Variants of a minibinder against a Methanococcus maripaludis DUF4186 protein

The starting design is an 85-residue helical minibinder that rests, mainly through its second and fourth helices, against a DUF4186 domain-containing protein from Methanococcus maripaludis. All structures and binding effects described here are computed predictions, not laboratory measurements.

Target sequence: MDISDYKKYKEIYKKLMKSEFRAKFQLNNQDKEYIKNKGINKIQNHAFEFLNTRIKPGFIKNDGKQTPMKGHPVFIAQHATATCCRGCIQKWHKFPKNKELTDEEVEYLVGLVMFWINIQMMD

Starting binder sequence: MSYKEVLYAAVEELRRAKREGASREELRALVDQILFMMYALSEGRDPSIERRLSPEERAELDAAQYEVSSRLLDEGYERIVAELE

A model of the two together, with the target as the first chain:
């Protein structure tokens, strides 16, 4: 898969990996088998669905507690890339909370999630 | 009732509410409840749950969370309740 923003994602990935909390997340064998069985394009659709429906809104009840820590490779990737809540997105990606994300911002975050997942699958 | 059974019961409540024509707000609240439950059941989020689970019980719960997440994302429950327009 060709990620058009490869250089930009690589830069933010390096910053994320300096955080002990973010660097600890990884896909286990169950997660990798799930991705192989569903196919990477389906996983990208899952990432878009969740980010577009549960993260995009300008107000989110229970922000910080809406993305499970496990149970889907997208959720794990979201914690690794600080795309799991609006507070984290504001801190790390500078998209203001209390304002609905634009479609372009959602696409960027999905791309970053998929960038991280692709790196995990190469291991 | 096991934690796995509690999670599945919440999903069945969502399915029933959708069939019965519940409002978007009601469906959104049910999905929020399921997501919060899965967050709370995640390893290390509720220490009382962690102390009660054997490795086999944890594996069963993890598998259930995977199935529920797959259903929510594949079946479009998230899209249905999050449609803002």
């Amino acid at each position: 898969m060709d990620i058009s923003d490869y250089k930009k994602y690589k830069e933010i990935y390096k910053k994320l990996m300096k955080s002990e909390f973010r660097a600890k997340f990884q896909l286990n064998n169950q997660d990798k088998e799930y991705i192989k069985n569903k196919g990477i394009n389906k996983i990208q659709n899952h990432a878009f669905e969740f980010l577009n429906t549960r993260i995009k809104p300008g107000f989110i009840k229970n922000d910080g507690k809406q993305t499970p820590m496990k149970g889907h490779p997208v959720f794990i990737a979201q914690h690794a890339t600080a795309t799991c809540c609006r507070g984290c997105i504001q801190k790390w990606h500078k998209f203001p909370k209390n304002k609905e994300l634009t479609d372009e911002e959602v696409e960027y975050l999905v791309g970053l999630v998929m960038f991280w997942i692709n790196i995990q699958m190469m291991d | 009732m096991s934690y796995k059974e509690v999670l599945y019961a919440a999903v069945e409540e969502l399915r029933r509410a959708k069939r019965e024509g519940a409002s978007r707000e009601e469906l959104r609240a049910l999905v929020d409840q399921i997501l919060f439950m899965m967050y709370a059941l995640s390893e290390g989020r509720d220490p009382s749950i962690e102390r009660r689970l054997s490795p086999e019980e944890r594996a069963e719960l993890d598998a259930a969370q995977y199935e529920v997440s797959s259903r929510l994302l594949d079946e479009g429950y998230e899209r249905i309740v999050a449609e803002l327009e």

Binder helix 2 follows the target loop around Lys65, Pro68 and Met69 and also reaches target Phe50 and Arg54. Helix 4 runs from target Lys70 across a surface bearing Asp31, Tyr34, Lys38 and His46, while helix 5 meets target Glu49. Each step makes swaps in the binder and is compared with the current lead, the best design up to that point.

Step 1. Tyr66→Ile/Asp74→Trp alters helix 4. Tyr66 hydrogen-bonds to target Asp31 and lies against Gln30, Tyr34 and the Gly71–Pro73 stretch, while Asp74 forms salt bridges with target Lys38 and Lys42 and a hydrogen bond with His46. The variant ranks far worse than the start. The model cannot place it reliably, perhaps because both swaps remove polar partners for charged target residues.

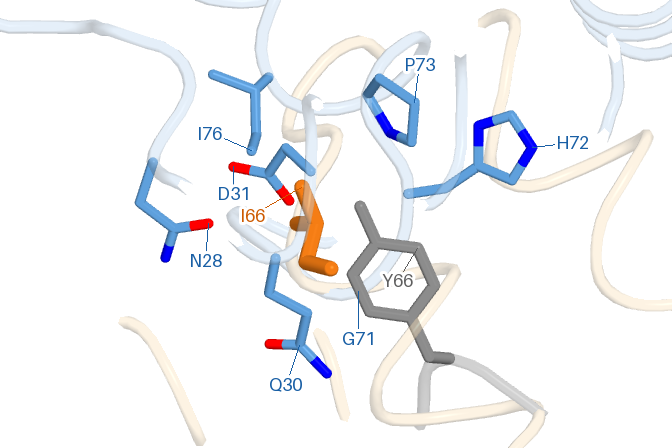
Tyr66→Ile overlaid on the earlier pose, with the old side chain gray, the new one orange and target residues, including Gln30, Asp31 and His72, blue. Each close-up shows one of several predicted models, with close polar atoms joined by dashes; a bond that most other predictions lack is treated as absent in the text.

Step 2. Leu35→Pro/Met38→Lys replaces two helix 2 residues that touch target Pro68, with Leu35 also reaching target Phe50 and Arg54. This design scores far below the start. No dependable binding mode emerges. Proline probably disrupts the helix, and lysine brings a charge to a nonpolar contact.

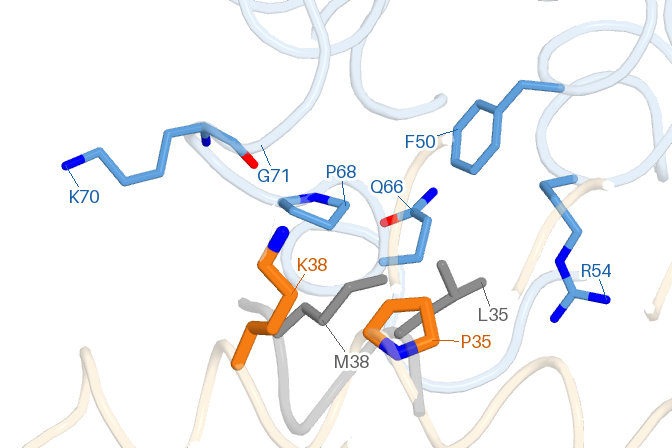
Leu35→Pro/Met38→Lys overlaid on the earlier pose, near target Phe50, Arg54 and Pro68.

Step 3. Phe36→Met/Gln65→Met changes a ring that leans on target Lys65 and a glutamine that only grazes target Lys70 and Gly71. The pair comes out ahead in the prediction and becomes the current lead. Met36 meets target Asn62 and Met65 lies along target Lys70. Binder Tyr39 and Ser42 add contacts with the same loop, and binder Ser70 gains a hydrogen bond to target Lys38. Flexible methionines may follow the loop more closely, though neither can be credited alone.

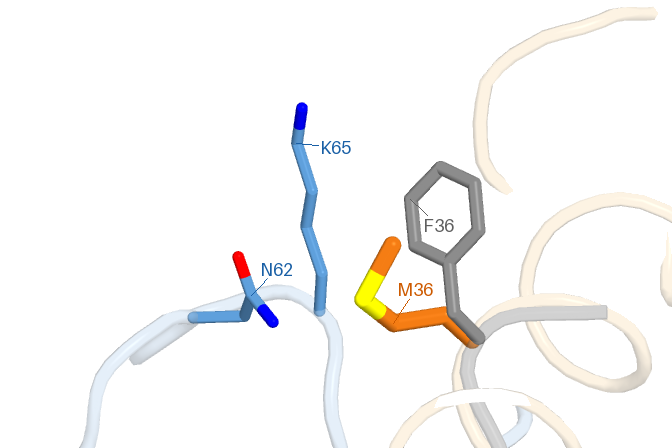
Phe36→Met beside target Asn62 and Lys65.

Step 4. Ser70→Trp/Tyr77→Phe replaces a serine hydrogen-bonded to target Tyr34 and Lys38 and a tyrosine with no consistent target contact. The variant ranks better, and both swaps join the methionines in the current lead. Trp70 rests against target Lys38 and His46. Phe77 settles among target Glu49, Phe50, Thr53 and Arg54, its backbone hydrogen-bonding to Glu49. The added aromatic packing seems to outweigh contacts that binder Tyr66 and Ser69 lose along target Gly71–Pro73.

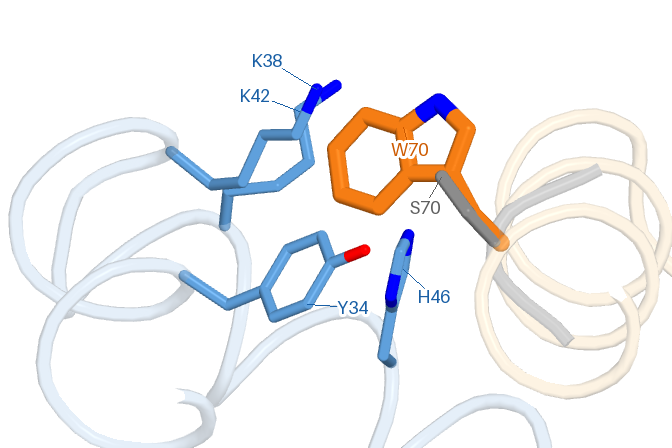
Ser70→Trp with target Tyr34, Lys38, Lys42 and His46.

Step 5. Met65→Thr/Tyr66→Leu alters the binder's partners for target Lys70 and Asp31, respectively. By the model, the result is less likely to bind than the current lead. Thr65 still touches Lys70, and Leu66 keeps target Gln30, Tyr34 and Gly71 but loses Asp31. Leucine appears to supply part of the tyrosine's packing without its hydrogen bond.

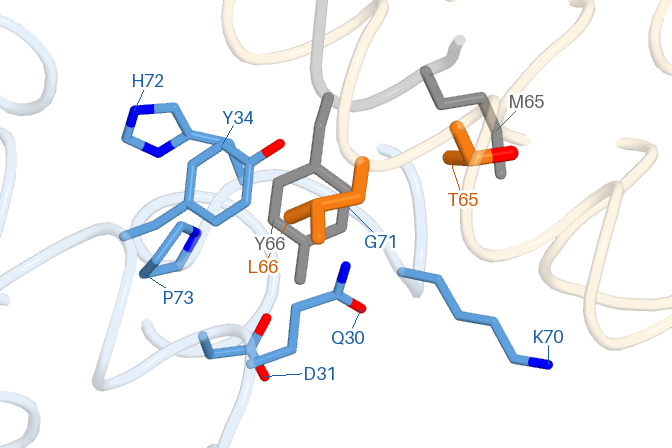
Met65→Thr/Tyr66→Leu among target Asp31, Tyr34, Lys70 and Gly71.

Step 6. Leu35→Ala/Tyr39→Phe changes a leucine lying on target Phe50 and Arg54 and a tyrosine against target Lys65, Pro68 and Met69. The design ranks far worse. Its placement is uncertain, so the cost could come from a gap left by alanine, the missing tyrosine hydroxyl or both.

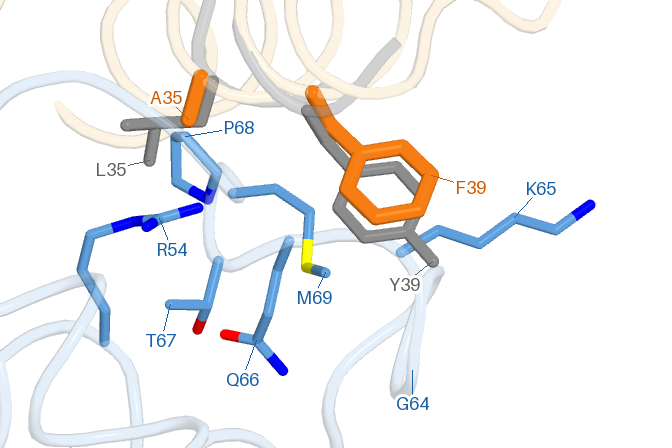
Leu35→Ala/Tyr39→Phe near target Arg54, Lys65, Pro68 and Met69.

Step 7. Met38→Trp/Tyr66→His exchanges the methionine on target Pro68 and the tyrosine bonded to target Asp31. It comes out far behind in the prediction, with no trustworthy arrangement of the complex. Tryptophan may crowd the target loop, and the shorter histidine may fall short of Asp31.

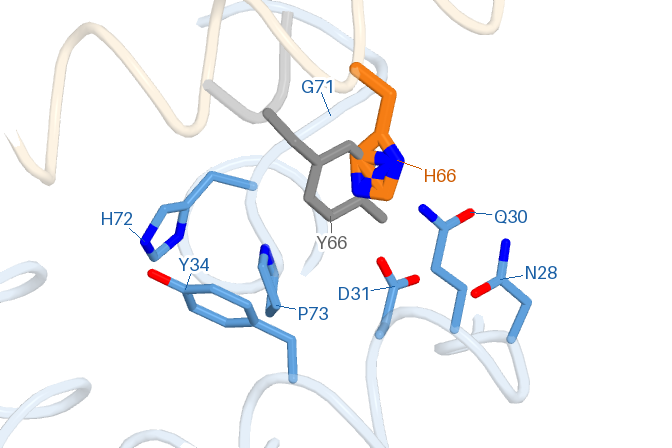
Tyr66→His with target Gln30, Asp31 and Tyr34.

Step 8. Ser42→Ala/Tyr66→Asp replaces a serine that hydrogen-bonds to the backbone of target Met69, along with the tyrosine at target Asp31. The variant scores far below the current lead and has no reliable position. Alanine lacks the hydroxyl for that bond, and aspartate would probably be repelled by Asp31.

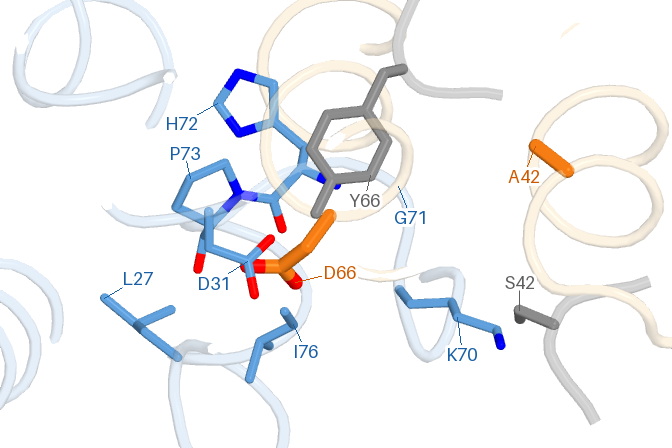
Ser42→Ala/Tyr66→Asp overlaid on the earlier pose, near target Asp31, Lys70 and Gly71.

Step 9. Glu43→Trp/Trp70→Gln changes a loop residue with no persistent contact in the current lead and the ring on target Lys38 and His46. The design ranks far worse. Trp43 merely brushes target Met69, Gln70 hydrogen-bonds to target Tyr34 and Lys38, and binder Leu35 and Ser69 lose their packing against target Phe50 and Phe75. The new hydrogen bonds apparently do not make up for lost nonpolar contact.

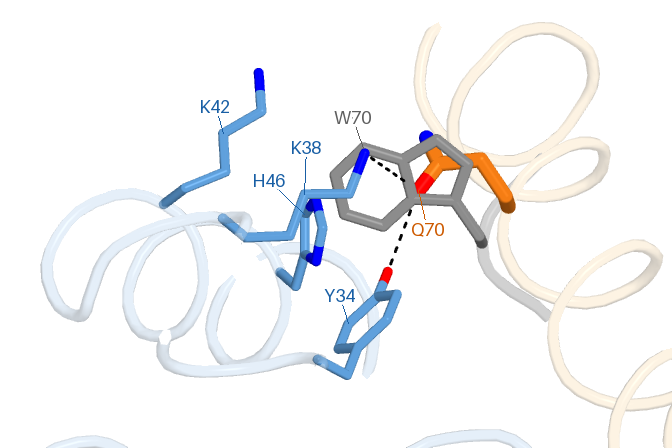
Trp70→Gln facing target Tyr34, Lys38 and His46.

Step 10. Trp70→Pro/Phe77→Tyr alters the ring against target Lys38 and His46 and the ring beside target Phe50 and Thr53. The model finds this variant far less likely to bind and gives it no convincing placement. Proline within helix 4 plausibly distorts the backbone, and the return to Tyr77 may add to the cost.

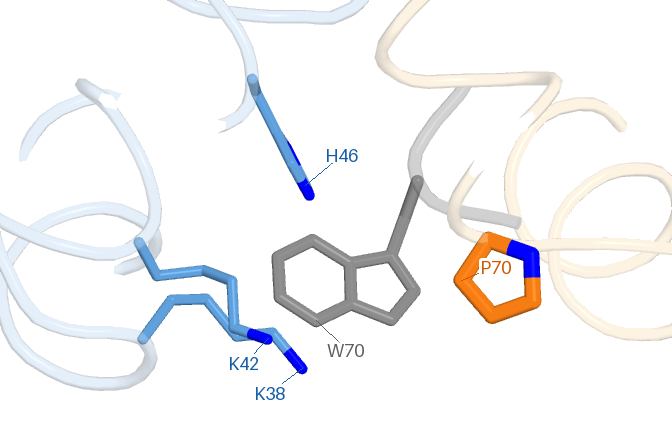
Trp70→Pro overlaid on the earlier pose, with target Lys38, Lys42 and His46.

Step 11. Tyr66→Asn/Gly76→Tyr replaces the tyrosine at target Asp31 and Tyr34 and a loop glycine that skims target Glu49. It scores far below the current lead. Asn66 hydrogen-bonds to the backbone of target Gly71 but loses the ring's packing, and Tyr76 finds no lasting partner. Binder Phe77 also loses its bond to Glu49 and its contact with target Thr53, suggesting a looser fit in both regions.

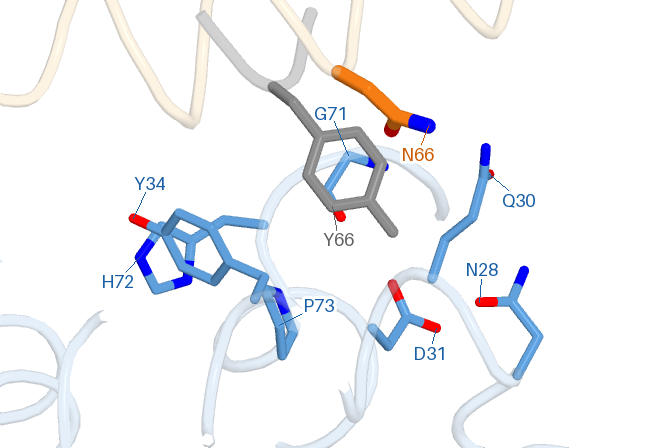
Tyr66→Asn among target Asp31, Tyr34 and Gly71.

Step 12. Ala9→Arg/Tyr66→Asp pairs a helix 1 position that has no regular target contact with the tyrosine bonded to target Asp31. The variant falls far behind in the prediction, and its contacts cannot be assigned. Since Ala9 lies outside the interface, an acid facing Asp31 is the likelier cause, although arginine could affect the binder's own fold.

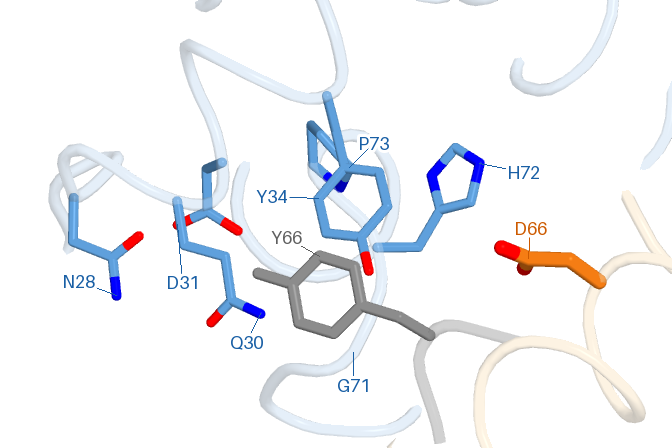
Tyr66→Asp overlaid on the earlier pose, beside target Gln30, Asp31 and Tyr34.

Step 13. Tyr39→Val/Tyr66→Asn exchanges one tyrosine on target Lys65, Pro68 and Met69 and another at target Gln30 and Asp31. The result ranks far worse. Val39 touches target Lys65, Thr67 and Pro68, while Asn66 retains only target Tyr34 and Gly71. The shorter side chains seem unable to span the surfaces that the rings cover.

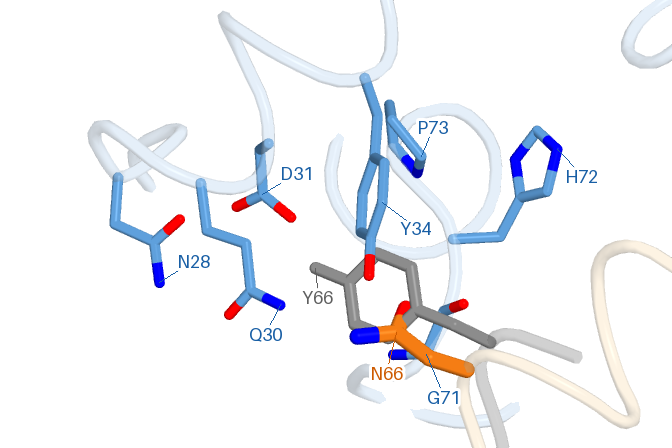
Tyr66→Asn with target Gln30, Asp31, Tyr34 and Gly71.

Step 14. Met38→Tyr/Arg58→Lys changes the methionine on target Pro68 and an arginine close to the similarly charged target Lys70. By the model, binding is far less likely, and no clear pose results. Lysine preserves the charge, so a rigid ring fitting poorly at binder position 38 is the more plausible explanation.

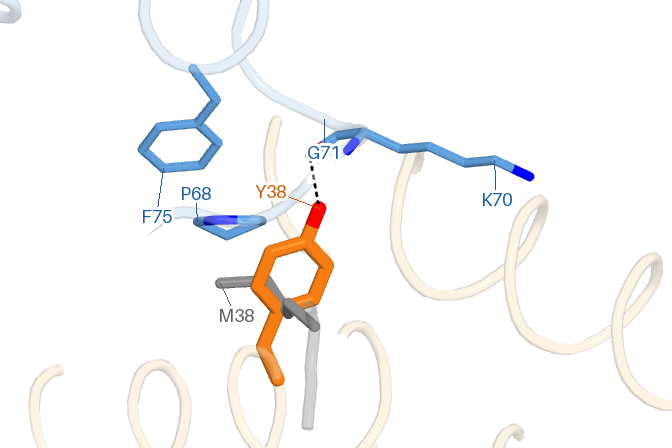
Met38→Tyr near target Pro68, Lys70, Gly71 and Phe75.

Step 15. Tyr66→Asn/Trp70→Ala replaces the helix 4 rings that meet target Asp31 and Tyr34 at one turn and target Lys38 and His46 at the next. The design scores far below the current lead. The model cannot settle its position, as might be expected when so much neighboring contact surface is removed.

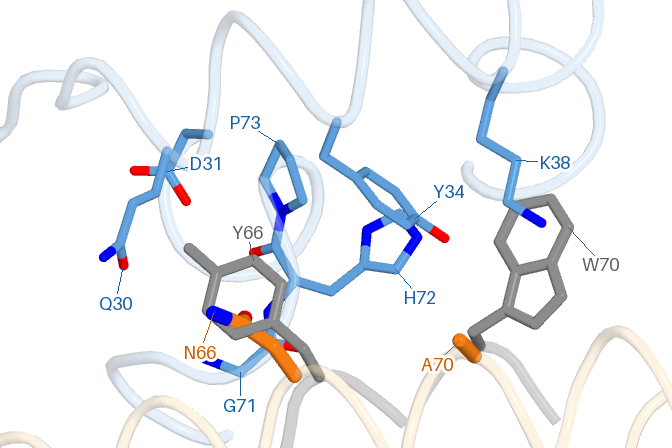
Tyr66→Asn/Trp70→Ala opposite target Asp31, Tyr34 and Lys38.

Step 16. Ser69→Leu/Leu73→Val alters a serine against target Phe75 and a leucine surrounded by target His46, Glu49, Phe50, His72 and Phe75. It comes out far behind in the prediction, without a dependable complex. Leucine may be too large for the serine's space, while valine has less reach than Leu73 and is less suited to a helix.

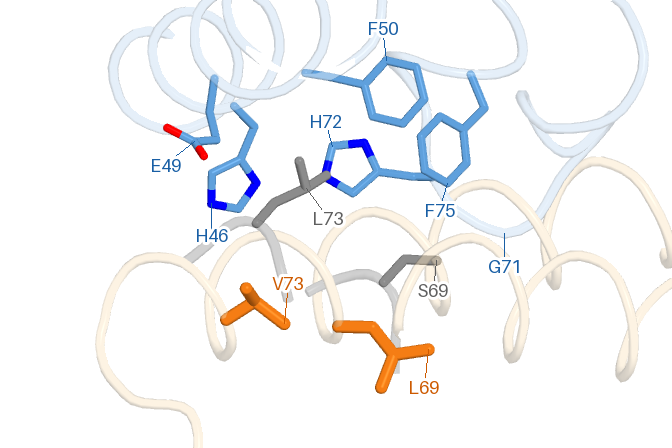
Ser69→Leu/Leu73→Val overlaid on the earlier pose, with target His46, Phe50, His72 and Phe75.

Step 17. Tyr39→Thr/Trp70→Asn changes the ring along target Lys65, Pro68 and Met69 and the ring on target Lys38 and His46. The variant ranks worse. The binder shifts, with Thr39 hydrogen-bonding to the backbone of target Lys65 and Asn70 to target Tyr34. Binder Leu35, Ser69 and Leu73 lose contact with target Phe50, Phe75 and His72, respectively, which the new bonds seem to offset only partly.

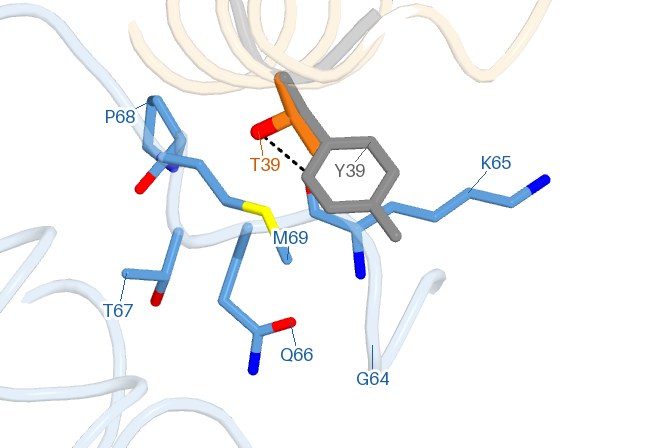
Tyr39→Thr along the target loop from Gly64 to Met69.

Step 18. Trp70→Asp/Phe77→Tyr replaces the tryptophan on target Lys38 and His46 and the phenylalanine among target Glu49, Phe50, Thr53 and Arg54. The design scores below the current lead. Asp70 forms a salt bridge with Lys38 and a hydrogen bond with target Tyr34, while Tyr77 keeps only the backbone bond to Glu49. A complementary charge appears insufficient to repay the packing lost at both positions.

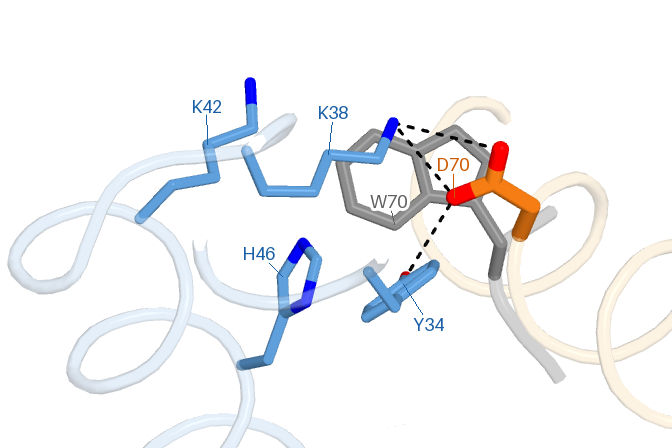
Trp70→Asp with target Tyr34, Lys38, Lys42 and His46.

The best design overall is that of step 4, carrying Phe36→Met/Gln65→Met/Ser70→Trp/Tyr77→Phe. It ranks far better than the start, and its interface is predicted with confidence.

Final binder sequence: MSYKEVLYAAVEELRRAKREGASREELRALVDQILMMMYALSEGRDPSIERRLSPEERAELDAAMYEVSWRLLDEGFERIVAELE

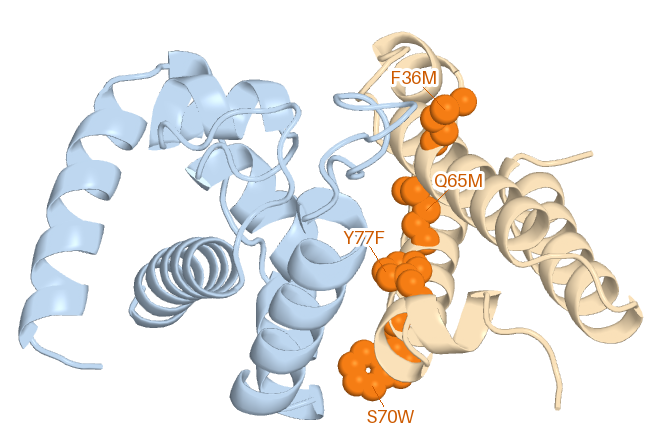
The whole final complex, with the target pale blue, the binder pale orange and side chains that differ from the start as orange spheres.

Because every step combines two swaps, preferences at single positions remain inferences. Along binder helices 4 and 5, the predictions favor large aromatic and nonpolar side chains. Tyr66 combines ring packing with a hydrogen bond to target Asp31, and every variant replacing it ranks worse, the one with leucine least severely. Trp70 covers target Lys38 and His46, Leu73 sits between the target's histidines and phenylalanines, and Phe77 reaches target Phe50 and Thr53 where tyrosine does not. A small residue such as serine appears to suit binder position 69, and methionine position 65.

On helix 2, the predictions favor leucine at 35, flexible methionines at 36 and 38, tyrosine at 39 and a serine at 42 that can bond to the target backbone. Binder Asp32, Asp62 and Asp74 complement target Arg54, Lys70 and Lys42, although their separate contributions are untested. The predictions disfavor proline in the interface helices, rings or a positive charge at binder position 38, an acid facing target Asp31, and smaller polar residues that trade broad packing for a hydrogen bond or salt bridge.